Designing an antibody against a Pseudomonadaceae DUF1311 protein

The target is a DUF1311 domain-containing protein from Pseudomonadaceae: MKHTITVLALTLLALPAFADNYATCLLEKMPELQNEPAAYAAAQVCVTKYPDRMNAIVQGSGRSFWSYESGAECALEKSASTQSRTAAYQIRVACNRLYDKPRDLIDEFMPVSVEQSER

The starting antibody Fv, numbered sequentially along each chain, is: VH: EVQLQQSGAEVVRSGASVKLSCTASGFTITDFDIHWVKQRPEKGLEWIGWIQIGVLTNYVPKFQGKATMTADTSSNTAYLQLSSLTSEDTAVYYCNAGSDKFEQLFSYWGQGTLVTVSA VL: DIVMTQSQKFMSTSVGDRVSITCKASQNVRNRLAWYQQKPGQSPKLMIYSATTRYTGVPDRFTGSGSGTDFTLTISNMQSEDLADYFCQQHRLMKKTFGAGTKLELK

Structure prediction before any mutation:
């Protein structure tokens, strides 16, 4: 049975290939950066290409059976080799956007303290 | 009834590019994640990446720049382009359509395409 | 990278036997472990995912077990159609990695 996902796929039928977005741009450019100027430059390249940034990305849209189970798992892998704080931060934000579960799908009553414990 | 039909075997020169196709019958590719897998007898199976059409692509780092995954929703076909071919690219390439959006996991495999890179 | 090791490249067996194929991950993959069957000239087929869950249509004689780093695929009452290569694959990380495979052969 086809669900509402088919409707969303139809809005994207005009794309000849696939969509890249702001989060995937960050996850491509930020790993392994060794200094803050490089991280700022990479972020600017991504902002210029995807000016709507995270707003154009559905929360959890990267999730599938074969994907990371969480943004934390994504960030653990993607930020292992960077020496830039800014790159690590951008990786975490991008990973969380793509791979953390949407709150509406998990539980309306889920405690907020989970965010504080991630630090 | 459900089928992923891959394009035929290719013999290509070192340094050239090749574009492989994977056409779905019995389902709509935008409802699935399309994965690409490389198999060489001596090296086994390697995951290249996957495409969520209209959402994102994820490449294994080794294949970043080597492989380009695209799709054409009007023909229900996914593509894998391999560039700058070397003898290391000689392999069978499989596409796989996976989904966990229908209350169960689906995983359909194409028959594979042999790519042979000649010197 | 997470290296997946299947220590037995070949295993000889007979119809009716219980066969256990092992797979060891170099790092903790929790339950994110899949098993694939591949026969000559065919594509891989998903048999088990999440370490223990059978894919649709896989006979009850196939059982996955283990977690963390040590995993086992067990075939009870081996049948002739079960002769194939079996690969483990971790899917905890984005870079999915496969074991080298274990080929089941008749004695």
């Amino acid at each position: 049975m086809k669900h509402t996902i088919t409707v969303l796929a139809l809005t994207l039928l005009a794309l000849p290939a696939f969509a890249d977005n702001y989060a995937t741009c960050l996850l491509e450019k930020m790993p392994e950066l060794q200094n803050e100027p490089a991280a700022y430059a990479a972020a600017q390249v991504c902002v210029t290409k995807y000016p709507d940034r995270m707003n154009a990305i559905v929360q959890g849209s990267g999730r599938s059976f074969w994907s990371y189970e969480s943004g934390a798992e994504c960030a653990l892998e993607k930020s292992a080799s960077t020496q830039s704080r800014t790159a690590a931060y951008q990786i975490r934000v991008a990973c969380n956007r793509l791979y953390d579960k949407p709150r509406d799908l998990i539980d309306e009553f889920m405690p907020v303290s989970v965010e504080q414990s991630e630090r | 009834e459900v089928q992923l039909q891959q394009s035929g075997a290719e013999v290509v020169r070192s340094g050239a590019s090749v574009k492989l196709s994977c056409t779905a019958s019995g389902f709509t590719i935008t409802d699935f994640d399309i994965h690409w897998v490389k198999q060489r007898p001596e090296k086994g199976l390697e995951w290249i990446g996957w495409i969520q059409i209209g959402v994102l692509t994820n490449y294994v780092p080794k294949f970043q720049g080597k492989a380009t995954m695209t799709a054409d929703t009007s023909s229900n076909t996914a593509y894998l382009q391999l560039s700058s071919l070397t003898s290391e690219d000689t392999a069978v390439y499989y596409c796989n359509a996976g989904s966990d959006k229908f209350e169960q996991l689906f995983s359909y495999w194409g028959q594979g395409t042999l790519v042979t890179v000649s010197a | 990278d997470i290296v997946m090791t299947q220590s037995q490249k070949f295993m000889s067996t007979s119809v009716g036997d219980r066969v256990s194929i092992t797979c060891k991950a170099s790092q903790n993959v929790r339950n994110r472990l899949a098993w694939y069957q591949q026969k000559p000239g065919q594509s891989p087929k998903l048999m088990i995912y999440s370490a223990t869950t059978r894919y649709t249509g896989v006979p009850d004689r196939f059982t996955g077990s283990g977690s963390g780093t040590d995993f086992t695929l067990t075939i009870s009452n081996m049948q002739s159609e079960d002769l194939a290569d079996y690969f483990c694959q971790q899917h905890r990380l984005m870079k999915k990695t496969f074991g080298a495979g274990t080929k089941l052969e008749l004695k």

However plausible they look, the structures and binding effects here are all computed rather than measured.

The first step combines heavy-chain W50N and K101Y with light-chain R32A. The starting design has no reliable placement on the target, so the old residues have no known partners. The variant is predicted to bind worse. It too lacks a trustworthy pose, so contacts cannot explain the result, and the starting design remains the parent.

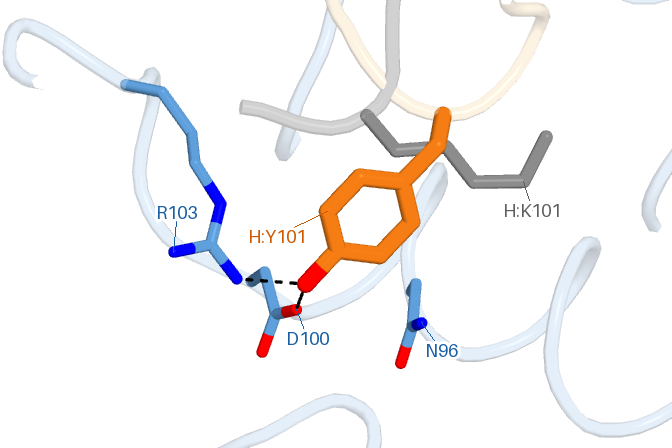
Heavy-chain K101Y with target Asn96, Asp100 and Arg103, the old binder laid onto the new pose, showing the old side chain in gray, the new in orange and target residues in blue. Dashes in these pictures mark polar contacts in a single prediction; the discussion ignores those that don't recur across predictions.

Next comes heavy-chain G98L in CDR-H3, replacing a glycine with no assignable contacts. Predicted binding is much stronger, and this becomes the parent. The antibody now settles into a defined pose, with the new leucine against target Trp66. Glycine offers no side chain to a large indole ring, so leucine probably supplies a hydrophobic surface that helps anchor the complex.

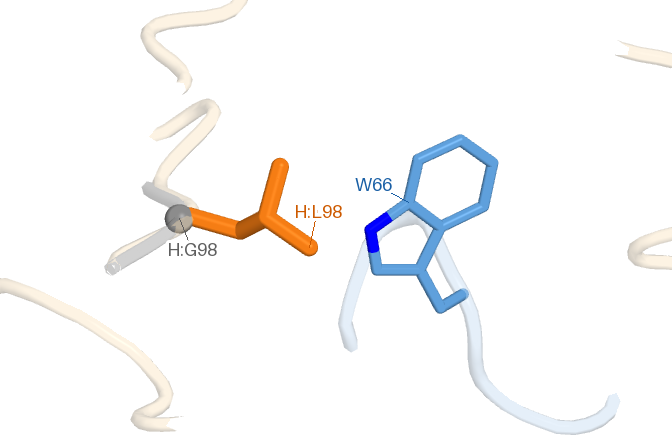
Heavy-chain G98L with target Trp66.

Heavy-chain V55L alters a CDR-H2 valine that rests against target Ser61 and hydrogen bonds through its backbone to target Asn21. The edit is predicted to weaken binding and is dropped. Leucine still touches Ser61, but the bond to Asn21 disappears, and heavy-chain Gln52 loses its hold on target Ser61 and Gly62. A new contact between heavy-chain Leu105 and target Trp66 does not compensate. The longer side chain may push the loop out of position.

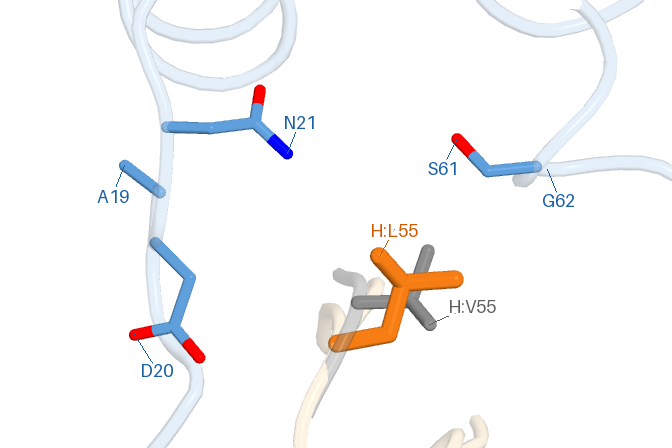
Heavy-chain V55L with target Ala19, Asp20, Asn21, Ser61 and Gly62.

In the same loop, heavy-chain Q52L replaces a glutamine that hydrogen bonds to the backbone of target Ser61 and lies against Gly62. This variant is less likely to bind, by the model, so the parent stays. Leucine keeps the Gly62 contact but cannot make the hydrogen bond, and heavy-chain Leu56 separates from target Leu98. Exposed target backbone probably needs a polar partner here.

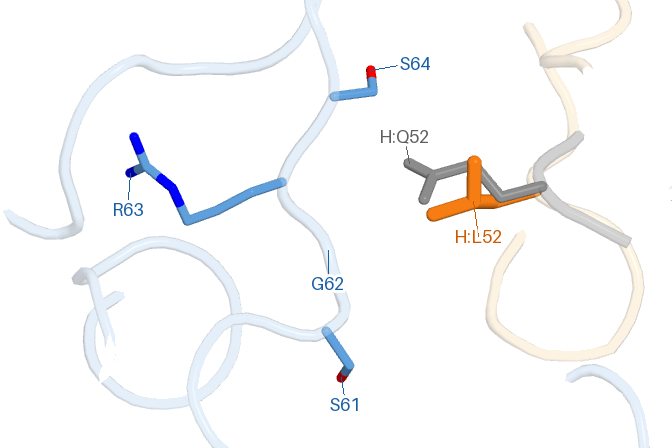
Heavy-chain Q52L with target Ser61, Gly62, Arg63 and Ser64, the old binder laid onto the new pose.

Light-chain K96P changes a CDR-L3 lysine that lies against target Trp66 and hydrogen bonds to its backbone. The edit is computed to be highly favorable and is carried forward. Proline gives up the hydrogen bond but stays against Trp66, which heavy-chain Trp47 now also touches. Light-chain Leu93 reaches target Tyr68, and heavy-chain Gln52 trades its packing on target Gly62 for a bond to that residue's backbone. A compact, rigid, uncharged ring likely lines the tryptophan's pocket better than a flexible, charged lysine.

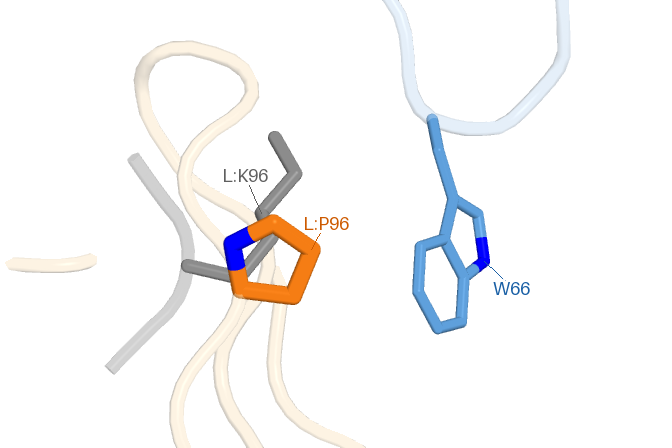
Light-chain K96P with target Trp66.

The following step joins heavy-chain L98A and D100L with light-chain L93T. In the parent these residues touch, respectively, target Trp66, target Phe65, and the target patch of Tyr68, Glu73 and Glu77. The variant is predicted to bind far worse and is discarded. It no longer has a dependable pose. Shrinking heavy-chain Leu98 is a reasonable suspect, given its earlier effect, but the edits cannot be separated.

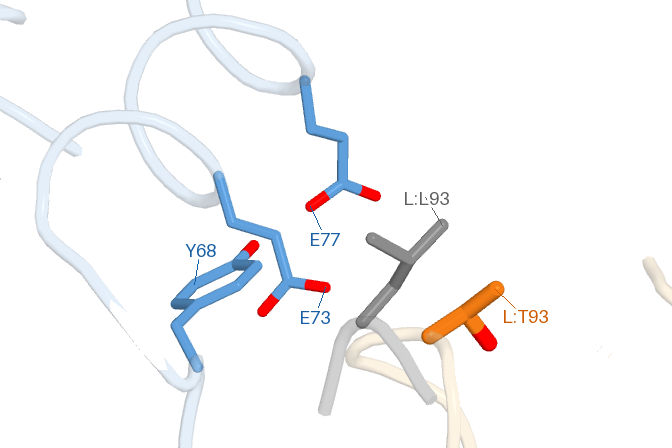
Light-chain L93T with target Tyr68, Glu73 and Glu77, the variant laid onto the parent's pose.

Heavy-chain W50D replaces a CDR-H2 tryptophan that sits against target Trp66. Predicted binding is much weaker, and the parent is kept. Aspartate makes no lasting target contact, and heavy-chain Trp47 also lets go of Trp66. New contacts, from heavy-chain Ile51 to target Phe18 and heavy-chain Leu56 to target Leu98, do not make up the loss. The edit probably removes an aromatic wall of the pocket and leaves a charge beside a hydrophobic ring.

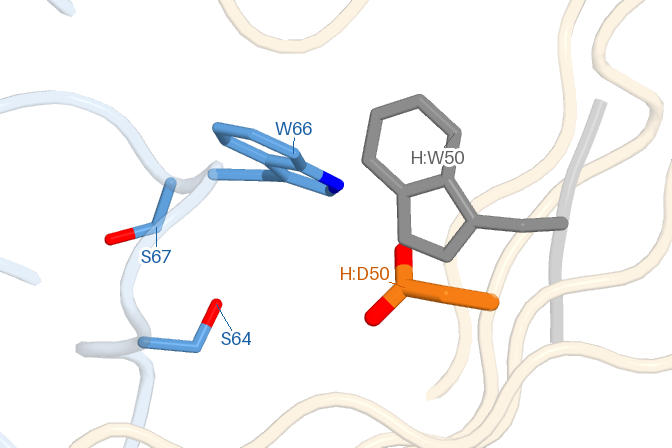
Heavy-chain W50D with target Ser64, Trp66 and Ser67.

Heavy-chain L56W and D100W then come with light-chain L93I. The old residues touch target Thr24, target Phe65 and the target's Tyr68 patch, respectively. The combination is computed to be unfavorable and is not kept. Heavy-chain Trp56 spreads over target Ala17, Phe18, Ala19, Thr24 and Leu27 and hydrogen bonds to Tyr99, while heavy-chain Trp100 stays on target Phe65. But the pose shifts, rearranging the backbone hydrogen bonds of CDR-H2. Light-chain Ile93 has no persistent partner, light-chain Met94 leaves target Tyr99, and light-chain Lys95 loses its salt bridge to target Glu77. The heavy chain's gains seem to cost the light chain its grip, though no single edit can be blamed.

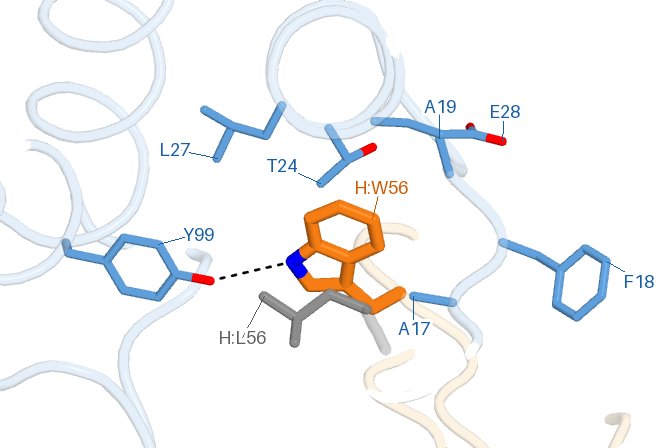
Heavy-chain L56W with target Ala17, Phe18, Ala19, Thr24, Leu27, Glu28 and Tyr99.

Light-chain L93N changes only the CDR-L3 leucine lying across target Tyr68, Glu73 and Glu77. Predicted binding is essentially unchanged, so the parent stands. Asparagine still touches Glu77, and its backbone hydrogen bonds to Tyr68. On this partly polar patch, the new bond may offset the lost packing.

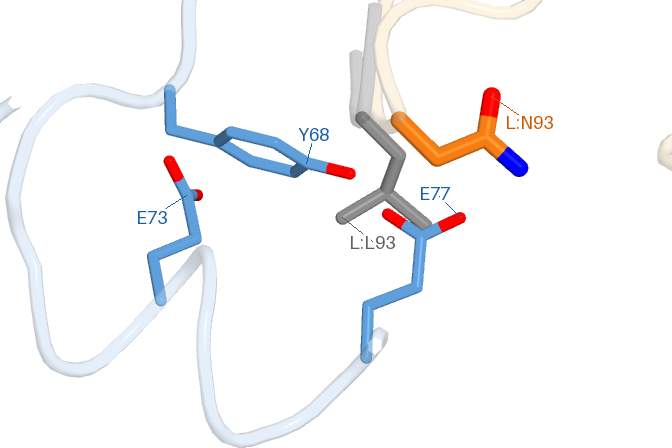
Light-chain L93N with target Tyr68, Glu73 and Glu77.

Another step combines heavy-chain F106R with light-chain Y49D and L93W. Heavy-chain Phe106 has no regular target contact, the framework residue light-chain Tyr49 touches target Phe65, and light-chain Leu93 covers its usual patch. Together the edits are predicted to strengthen binding, and all three enter the parent. Heavy-chain Arg106 still has no stable partner, and light-chain Asp49 remains against Phe65. Light-chain Trp93 keeps the leucine's contacts and extends to target Leu76. Elsewhere, heavy-chain Gln52 bonds to target Ser64, light-chain Arg32 leans on target Trp66, and light-chain His91 hydrogen bonds to it. The broader ring at position 93 is a plausible contributor, but no variant isolates it.

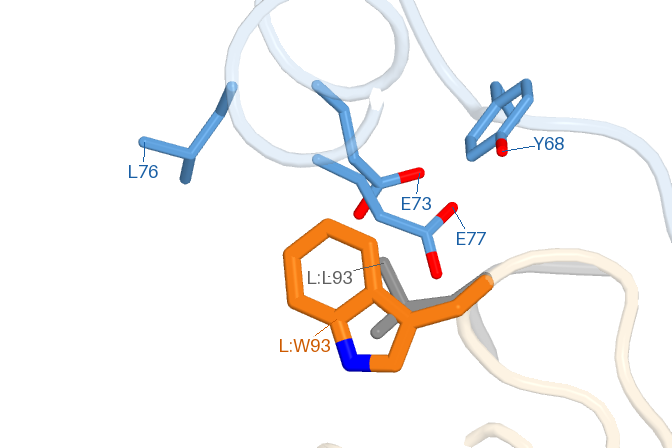
Light-chain L93W with target Tyr68, Glu73, Leu76 and Glu77.

Heavy-chain L56I swaps the CDR-H2 leucine on target Thr24 for its isomer. The model finds this variant less likely to bind, and it is set aside. Isoleucine still touches Thr24, but hydrogen bonds are lost from heavy-chain Val55 to target Asn21 and from light-chain His91 to target Trp66. Heavy-chain Gln52 gives up target Ser64 for the backbone of Ser61. Branching closer to the backbone may nudge the loop enough to disturb this network.

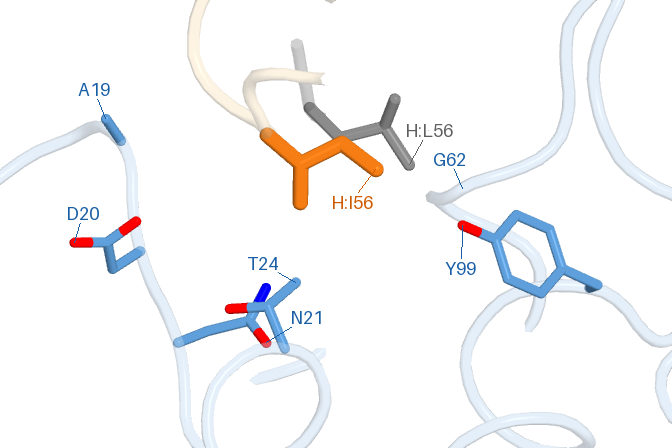
Heavy-chain L56I with target Ala19, Asp20, Asn21, Thr24, Gly62 and Tyr99.

Light-chain R32F replaces a CDR-L1 arginine that touches target Trp66, hydrogen bonds to the backbones of Trp66 and Ser67, and forms a salt bridge with Glu69. The variant is predicted to bind about as well as the parent, which is retained. Phenylalanine merely rests against Glu69. Light-chain His91 also loses its bond to Trp66, and light-chain Trp93 leaves target Leu76. The contacts do not explain why these losses cost so little.

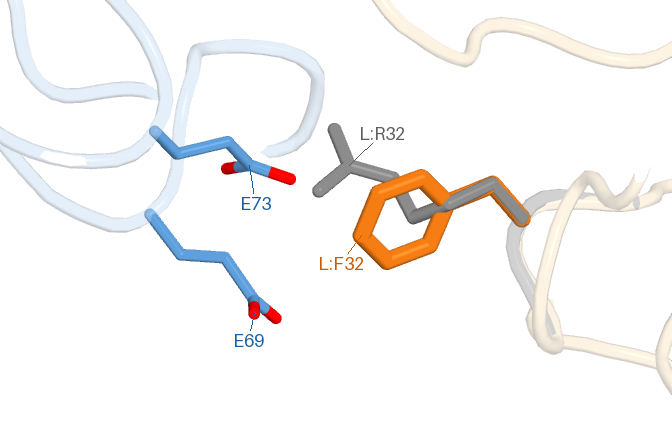
Light-chain R32F with target Glu69 and Glu73, the old binder laid onto the new pose.

Heavy-chain L98G restores the original glycine in place of the leucine against target Trp66. Predicted binding is weaker, so leucine stays. The pose survives this time, but glycine only grazes Trp66. Heavy-chain Asp33 and Leu105 pick up contacts with that residue, and heavy-chain Asp100 bonds to the backbone of target Phe65. Meanwhile heavy-chain Trp47 leaves Trp66, light-chain Arg32 loses its bond to the Trp66 backbone, and heavy-chain Gln52 releases target Ser64. The neighbors apparently fill the gap only imperfectly.

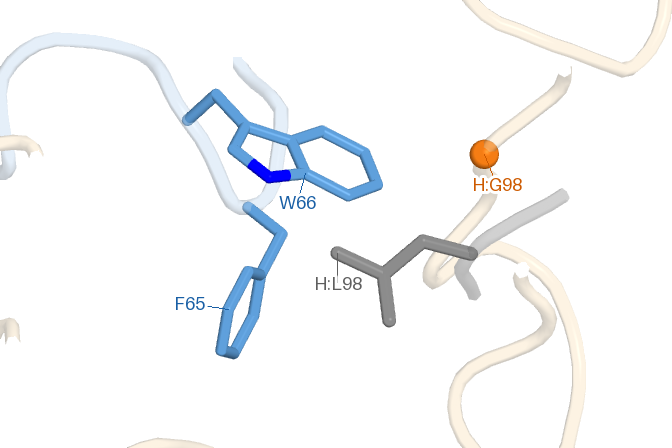
Heavy-chain L98G with target Phe65 and Trp66.

Light-chain Q89Y changes a CDR-L3 glutamine that also touches target Trp66. The edit is computed to be unfavorable and is left out. Tyrosine keeps the contact, but light-chain Arg32 no longer lies against Trp66, light-chain His91 loses its bond to it, and heavy-chain Gln52 again releases target Ser64. The larger ring likely crowds an already filled pocket.

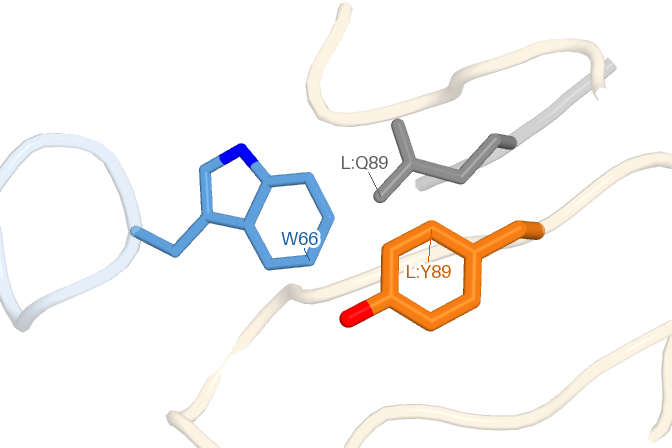
Light-chain Q89Y with target Trp66.

The best design overall carries heavy-chain G98L and F106R with light-chain Y49D, L93W and K96P. It has a confidently modelled interface and is predicted to bind far better than the starting design.

Its sequence is: VH: EVQLQQSGAEVVRSGASVKLSCTASGFTITDFDIHWVKQRPEKGLEWIGWIQIGVLTNYVPKFQGKATMTADTSSNTAYLQLSSLTSEDTAVYYCNALSDKFEQLRSYWGQGTLVTVSA VL: DIVMTQSQKFMSTSVGDRVSITCKASQNVRNRLAWYQQKPGQSPKLMIDSATTRYTGVPDRFTGSGSGTDFTLTISNMQSEDLADYFCQQHRWMKPTFGAGTKLELK

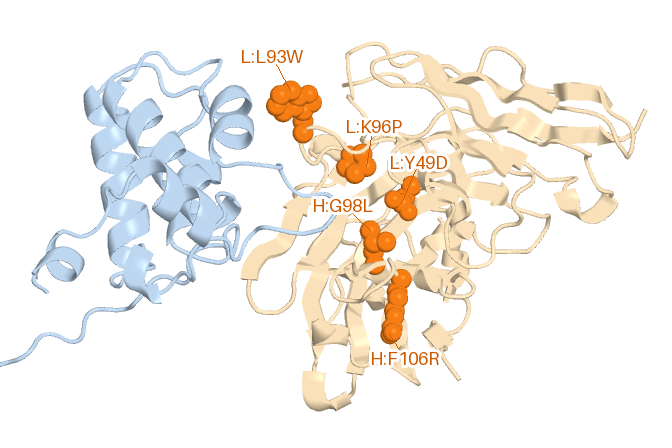
The whole final complex, with the target in pale blue, the binder in pale orange and side chains that differ from the start as orange spheres.

Above all, the predictions favor a snug pocket for target Trp66, formed by heavy-chain His35, Trp47, Trp50 and Leu98 with light-chain Gln89, His91 and Pro96. They favor an aromatic at heavy-chain 50, a hydrophobic side chain like leucine at heavy-chain 98, and a compact proline at light-chain 96. They disfavor putting aspartate or glycine in those heavy-chain positions, or adding bulk at light-chain 89.

In CDR-H2, the predictions favor a polar glutamine at heavy-chain 52 for target Gly62 and Ser64, with valine at 55 and leucine at 56, where even conservative swaps are unfavorable. Light-chain Arg30, Arg92 and Lys95 supply positive charge to target Glu69, Glu73 and Glu77, though these residues were never varied and the nearby light-chain Arg32 appears replaceable. Light-chain 93 accepts leucine or asparagine, and tryptophan there belongs to the best combination. Extra contacts elsewhere are best avoided if they loosen the Trp66 pocket or pull CDR-L3 off the target.